# Editing a nanobody against aspartate 1-decarboxylase

The target is bacterial aspartate 1-decarboxylase: MQITVMKGKIHRATVTDADLNYEGSLTVDMDLVDAAGMRVYEKVSVVNVNNGARFETYIIEGKRGSGEICLNGAAARLGMKGDKIIIITYAQVEEQELASDYTPKVVHVDEKNRKR

The starting nanobody, numbered sequentially along its chain, is: QVQLQESGGGLVQAGGSLRLSCAASGRTFSNYLMGWFRQAPGKEREFVATISSSGGSTYYTDSVKGRFTISRDNAKNTVYLQMNSLKPDDTAVYYCAANILDLLYATRGSYYDYWGQGTQVTVSS

This is the structural model for those sequences.
């Protein structure tokens, strides 16, 4: 049976900027993208812990090691600098192919968006 | 993004042993389930073995069980295939491959996003 599982997550990252006038996307520090098993242009679900907004967008490259998390385009209406967000990817898998020790790639960060 | 390079192939007599290595470069090797595949001349590429990203689970195709052992060293960004009791039917180009999902029983190559260039193993009778 095919099911949808969480593939990766960047948990409670701090929004560092919001740019209404840029193309809709989410800029993410590539250290975090790599650690969460994500890719540039991959679709992400985003949850804003501060205001409850939920939306989908795609990743664009942020400077490695910068801690950058920028809400671009329409996403800039769904949060602001300082908000905590959860960035989530999902995958469709055949349930029988999952190892019993399946573990999604979860990234926890500090206040400067550095991997803990 | 991971780049993979196999080594350790060569010519060996039946009953002999070889150890293949797959060195990973780039970031986050420990996020990946690793697999070994092989392709004999004129045949489709076939699954050999998988090891979960943690190294805690392994799975083998039936024809190699008890003879081949997959292992990994995440500190060295390397996965290994120890091949014992080699048979002429084991002759193939061997490939390592990486999958971001721990789908231990995913035996189809289409599940794997990154591939090495292969190393030749030839088993003479």

All structures and binding effects here are computed estimates that no experiment has tested.

1. If I100->V in CDR3 were the only difference from the starting sequence, would predicted binding stay the same? No, it would decrease. Binder I100 rests against target K7 and G37, whereas the mutant has no reliable modeled placement. Valine is one carbon shorter and may fill this spot less well. The starting sequence remains the parent.

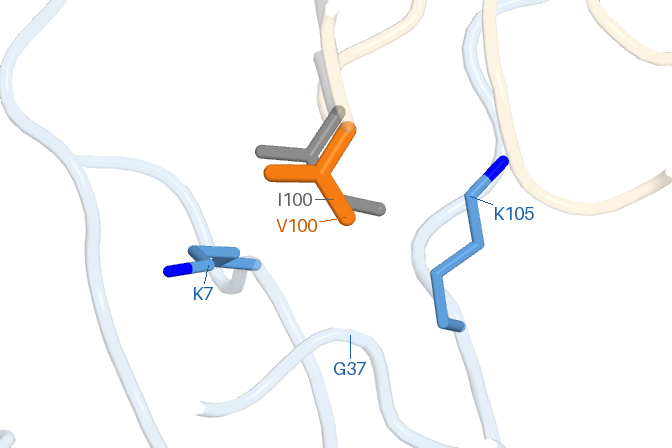
I100->V near target K7, G37 and K105, with the old side chain gray, the new one orange and target residues blue. Throughout, dashed lines are the polar contacts of just the one model drawn; only those that persist from model to model count as bonds in the text.

2. Which is predicted to bind more tightly, the parent sequence or the mutant with S57->F in CDR2 and L104->W in CDR3? The parent, by far. Binder S57 hydrogen-bonds to target D101, while binder L104 pairs backbones with target E97 and touches target A99. The mutant cannot be placed confidently. Either new ring might crowd this stretch of the target.

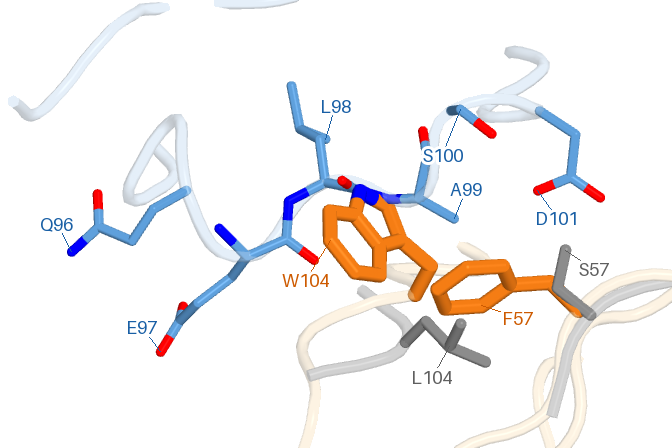
S57->F and L104->W, overlaid on the earlier pose, beside target Q96 through D101.

3. Is predicted binding diminished by Y114->H in CDR3? No, it is about the same, and the parent is kept. The tyrosine's hydrogen bond to target R39 disappears, as does binder D113's salt bridge to that arginine. Binder Y105 gains a backbone hydrogen bond with target E97, which may compensate.

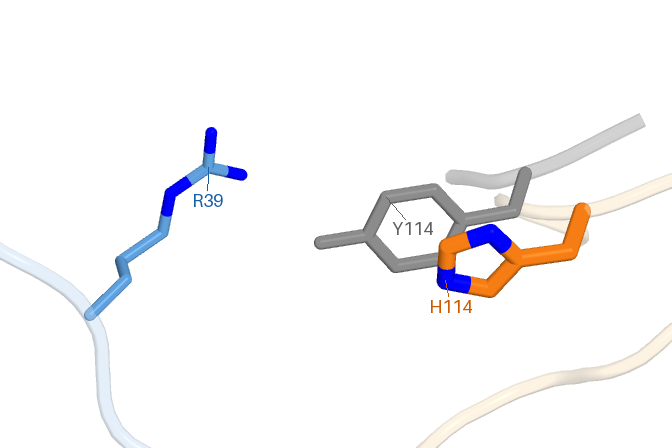
Y114->H beside target R39.

4. Does S57->G hurt or help predicted binding? Neither, so the parent stands. Glycine gives up the serine's hydrogen bond to target D101 and makes no steady contact, suggesting that this bond is dispensable here.

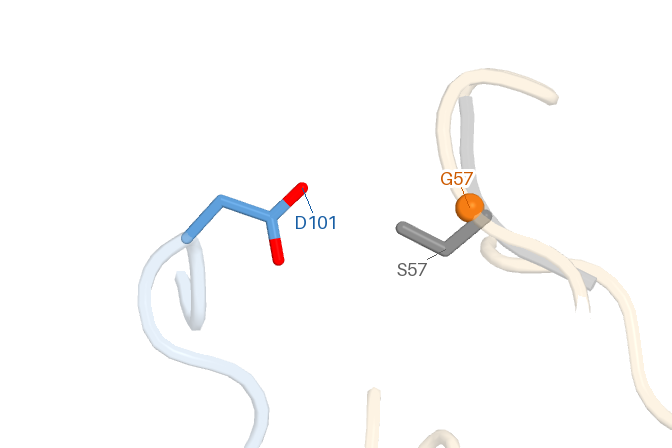
S57->G beside target D101.

5. Is Y32->D in CDR1, together with Y105->K in CDR3, a favorable change? No, predicted binding is far weaker. Binder Y32 has no steady target contact, while binder Y105 lies against target E97. Lysine might seem to suit that glutamate, but no dependable pose emerges. Either lost ring could matter, perhaps by supporting the binder's loops.

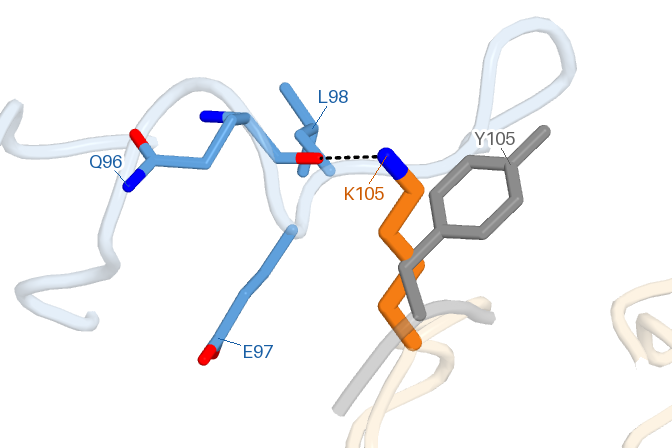
Y105->K near target Q96, E97 and L98.

6. If I100->V and D102->Y, both in CDR3, were the only differences, would predicted binding hold steady? No, it would fall sharply. Besides binder I100's packing, the parent has binder D102 pairing backbones with target A99 and forming a salt bridge with target K105. The mutant's placement is uncertain. Valine alone costs less, so replacing the aspartate with a bulky, uncharged ring probably adds harm.

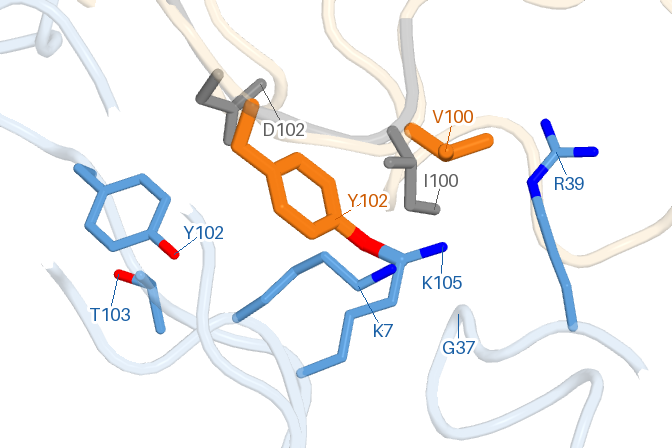
I100->V and D102->Y among target K7, G37, R39, Y102, T103 and K105.

7. Compare the parent sequence with the mutant carrying S53->P in CDR2 and T107->P in CDR3: which is expected to bind better? The parent, by a wide margin. Binder S53 hydrogen-bonds to target K105, and binder T107 has no steady contact. The mutant yields no trustworthy pose. Proline removes the serine's hydroxyl and could distort either loop.

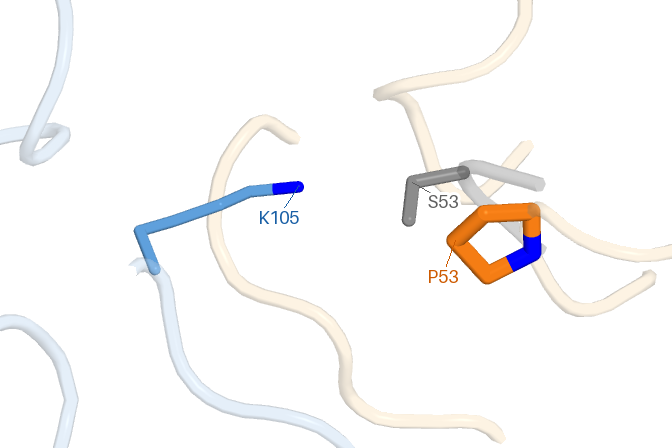
S53->P beside target K105.

8. Does Y111->K in CDR3 diminish predicted binding? No, it enhances it, and this mutant becomes the parent sequence. The tyrosine touches and hydrogen-bonds to target E97; lysine keeps the touch and forms a salt bridge, plausibly a better match for the acid. Binder Y105 gains a backbone bond with target E97 and contact with target A99, and binder A106 settles against target E97. Binder D113's salt bridge to target R39 is lost.

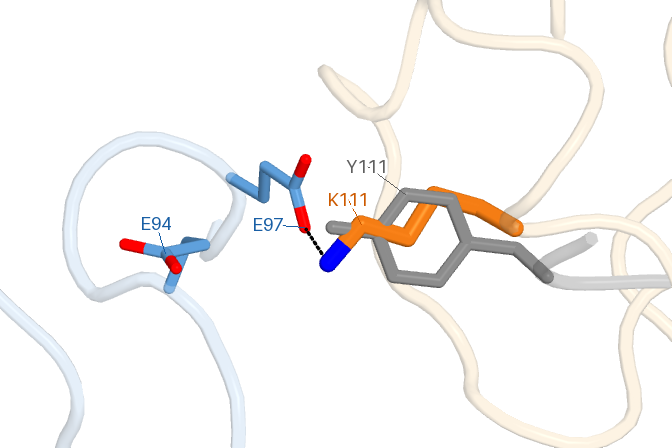
Y111->K near target E94 and E97.

9. Do N31->L in CDR1, S53->R and Y105->V together hurt or help? They hurt predicted binding badly. In the parent, binder N31 hydrogen-bonds to target D34's backbone and, through its own backbone, to target K105. Binder S53 also bonds to that lysine, and binder Y105 lies along target E97, L98 and A99. No convincing pose remains. Arginine near the target's lysine could be repelled, but the edits cannot be separated.

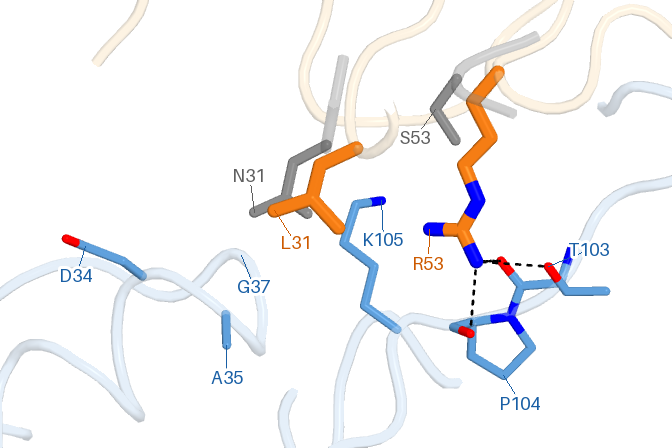
N31->L and S53->R near target D34, A35, G37 and T103 through K105.

10. Is S53->G favorable for binding? No, it is predicted to be strongly unfavorable. Glycine lacks the hydroxyl that can hydrogen-bond to target K105, and the mutant cannot be positioned reliably. This lone edit suggests that the serine matters, through its bond or by steadying CDR2, consistent with the proline and arginine mutants.

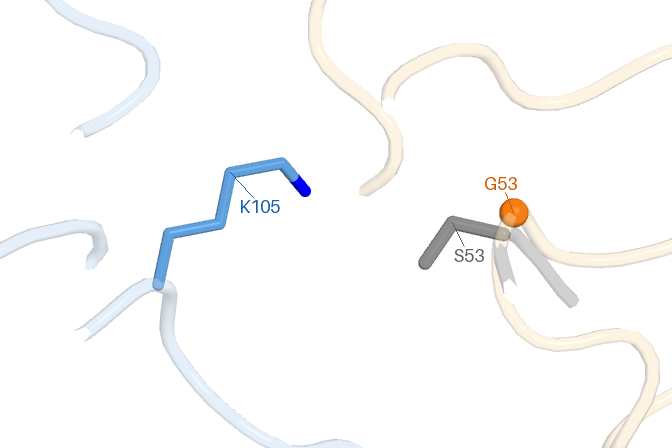
S53->G beside target K105.

11. If D102->N were the only difference, would predicted binding be unchanged? No, it would drop steeply. Binder D102 sits against target Y102 and forms a salt bridge with target K105, while the mutant's pose is unresolved. Asparagine has nearly the same shape but is neutral, so the negative charge appears important.

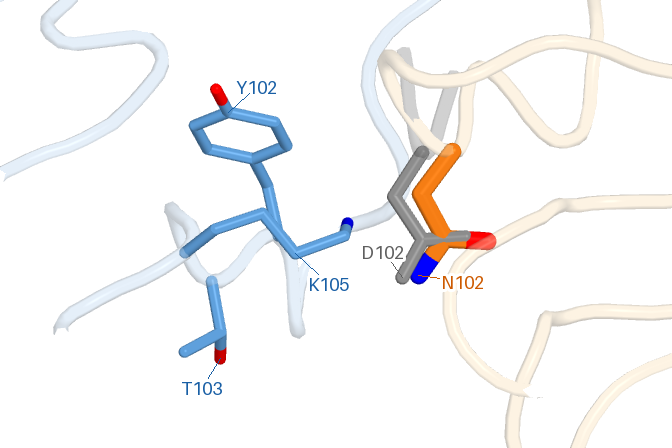
D102->N near target Y102, T103 and K105.

12. Which should bind more tightly in the model, the S57->W mutant or the parent sequence? The parent, by a large margin. The serine hydrogen-bonds to target D101; with tryptophan there is no dependable placement. Since glycine is tolerated, excess bulk is a likelier cause than the missing bond.

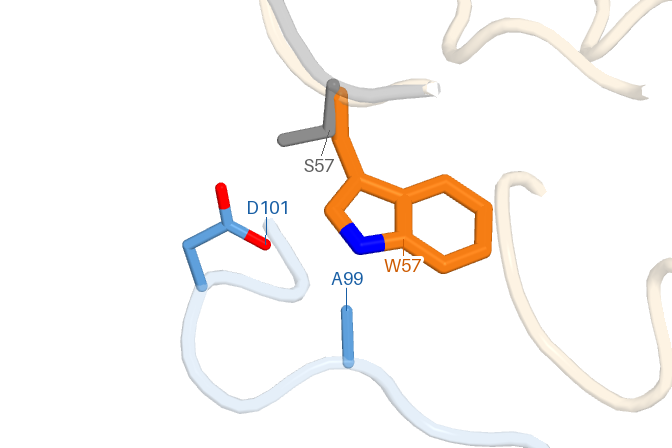
S57->W, overlaid on the earlier pose, near target A99 and D101.

13. Is predicted binding diminished by N31->I with Y114->W? No, it improves, and both edits enter the parent sequence. Binder I31 loses the asparagine's bond to target D34 but keeps the backbone bond to target K105. Binder Y114 only grazes target R39 by now, and tryptophan makes no steady contact. These contacts do not explain the gain, and neither edit can be credited alone.

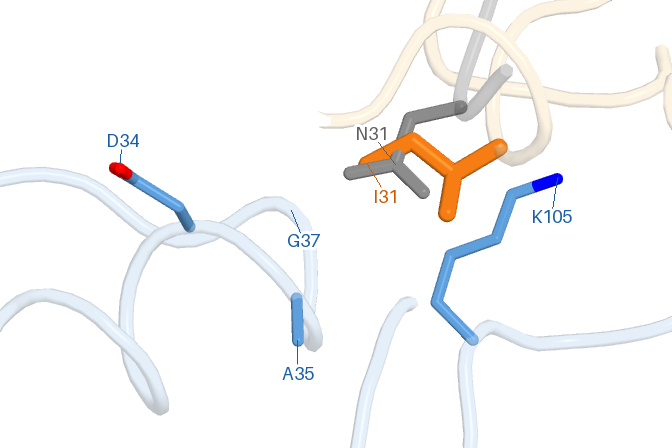
N31->I near target D34, A35, G37 and K105.

14. Does I31->V with S57->E hurt or help? The pair greatly hurts predicted binding. Binder V31 keeps the backbone bond to target K105 and packs against it. Binder E57 touches target A99, S100 and D101 and hydrogen-bonds to the latter two, but brings its negative charge close to target D101. Binder D102 gains a backbone bond with target A99, while binder Y105 and K111 lose packing on target A99 and E97, respectively. Repulsion may outweigh the added bonds, though valine could contribute.

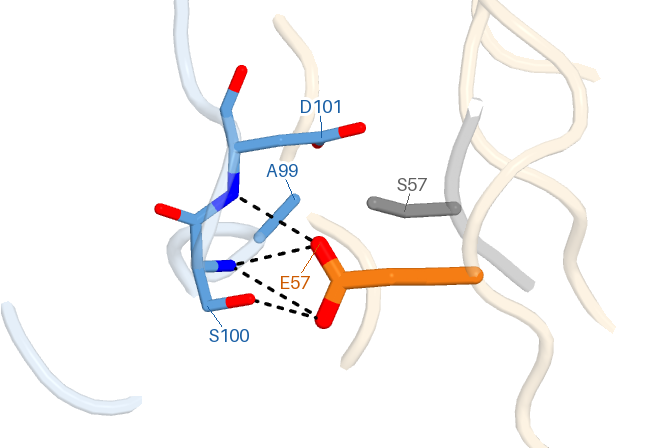
S57->E near target A99, S100 and D101.

15. Are R27->H in CDR1, S54->Q in CDR2 and N99->Q in CDR3 jointly favorable? Yes, predicted binding improves, and all three join the parent sequence. Binder R27 forms a salt bridge with target D34 but presses against the like-charged target R64; histidine contacts neither. Binder Q54 reaches target T103, where serine had no steady contact, and binder position 99 has none before or after. Binder S52 and G56 gain hydrogen bonds to target D101, and binder S57 gains one to target S100, while binder T28, Y105 and K111 lose some packing. Reduced repulsion and a better-seated CDR2 are both plausible causes.

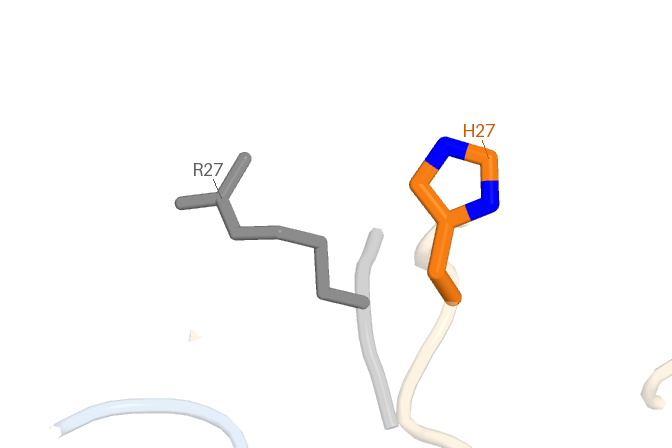
R27->H, with the old binder overlaid on the new pose and no target residue close enough to draw.

16. If D113->T in CDR3 were the only difference, would predicted binding stay the same? No, it would be much weaker. In this parent, binder D113 again forms a salt bridge with target R39, which threonine merely brushes. Binder Q54 and D102 lose contacts with target T103, and binder I100 loses packing on target K105, although binder K111 regains its salt bridge to target E97. Earlier mutants lose the R39 bridge without harm, so the wider loosening may matter too.

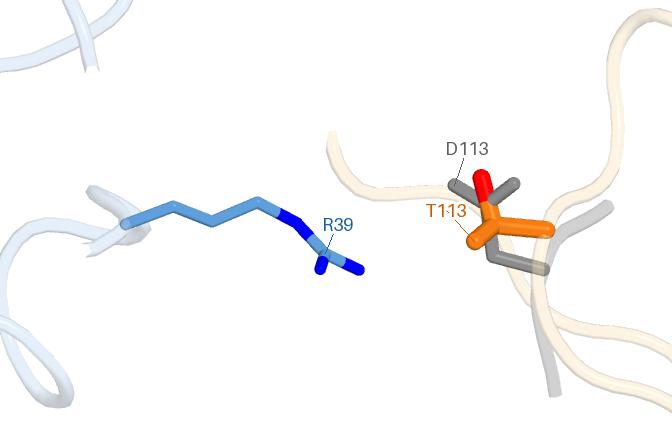
D113->T beside target R39.

17. Which has the tighter predicted binding, the parent sequence or the mutant with S57->I, D102->E and Y105->S? The parent, by far. Binder I57 trades hydrogen bonds to target S100 and D101 for packing. Binder E102 keeps the salt bridge to target K105, but loses a bond to target T103 and approaches the like-charged target D101. Binder S105 only skims target Q96 and E97, lacking the tyrosine's backbone bond and packing. Binder S53, Q54 and G56 lose contacts too. Any of the edits could be responsible.

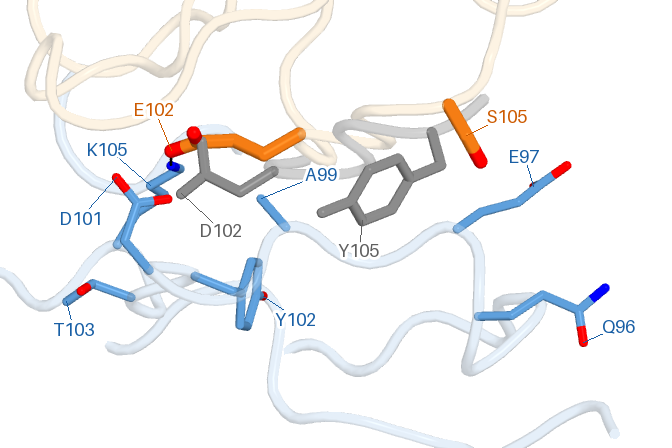
D102->E and Y105->S among target Q96, E97, A99, D101, Y102, T103 and K105.

The best design comes from mutant 15 and carries R27->H, N31->I, S54->Q, N99->Q, Y111->K and Y114->W. It has a confidently modeled interface and is predicted to bind far better than the start: QVQLQESGGGLVQAGGSLRLSCAASGHTFSIYLMGWFRQAPGKEREFVATISSQGGSTYYTDSVKGRFTISRDNAKNTVYLQMNSLKPDDTAVYYCAAQILDLLYATRGSKYDWWGQGTQVTVSS

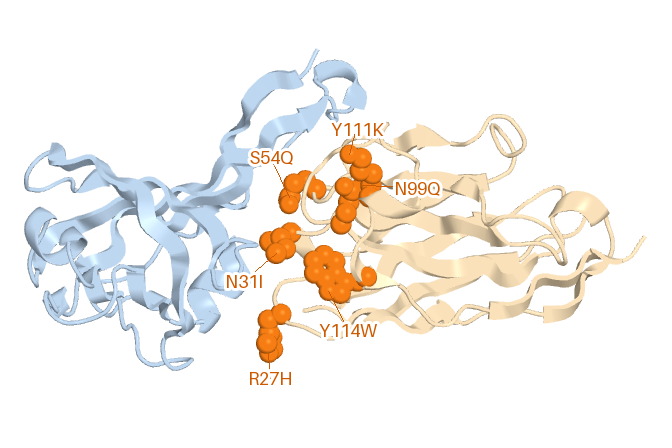
The final complex, with the target pale blue, the binder pale orange and side chains that differ from the start as orange spheres.

The predictions favor a binder that surrounds target K105, with aspartate at binder 102, serine at 53 and backbone bonds from 31 and 100. Isoleucine suits binder 100 better than valine, packing against target K7 and K105. Binder L101 and L103 cover the target's strand residues A91 and V93, though neither leucine is varied. Binder L104 and Y105 pair backbones with target E97, and every mutant replacing either fares poorly, always alongside other edits.

The models also favor small CDR2 residues facing target S100 and D101, and aspartate at binder 113 opposite target R39. Lysine is preferred to tyrosine at binder 111, although its contact with target E97 does not persist in the final model. The predictions argue against bulk at binder 57, removing the serine at 53, and neutralizing 102 or 113. More tentatively, they discourage acids close to target D101 and positive charge close to target R64 or K105.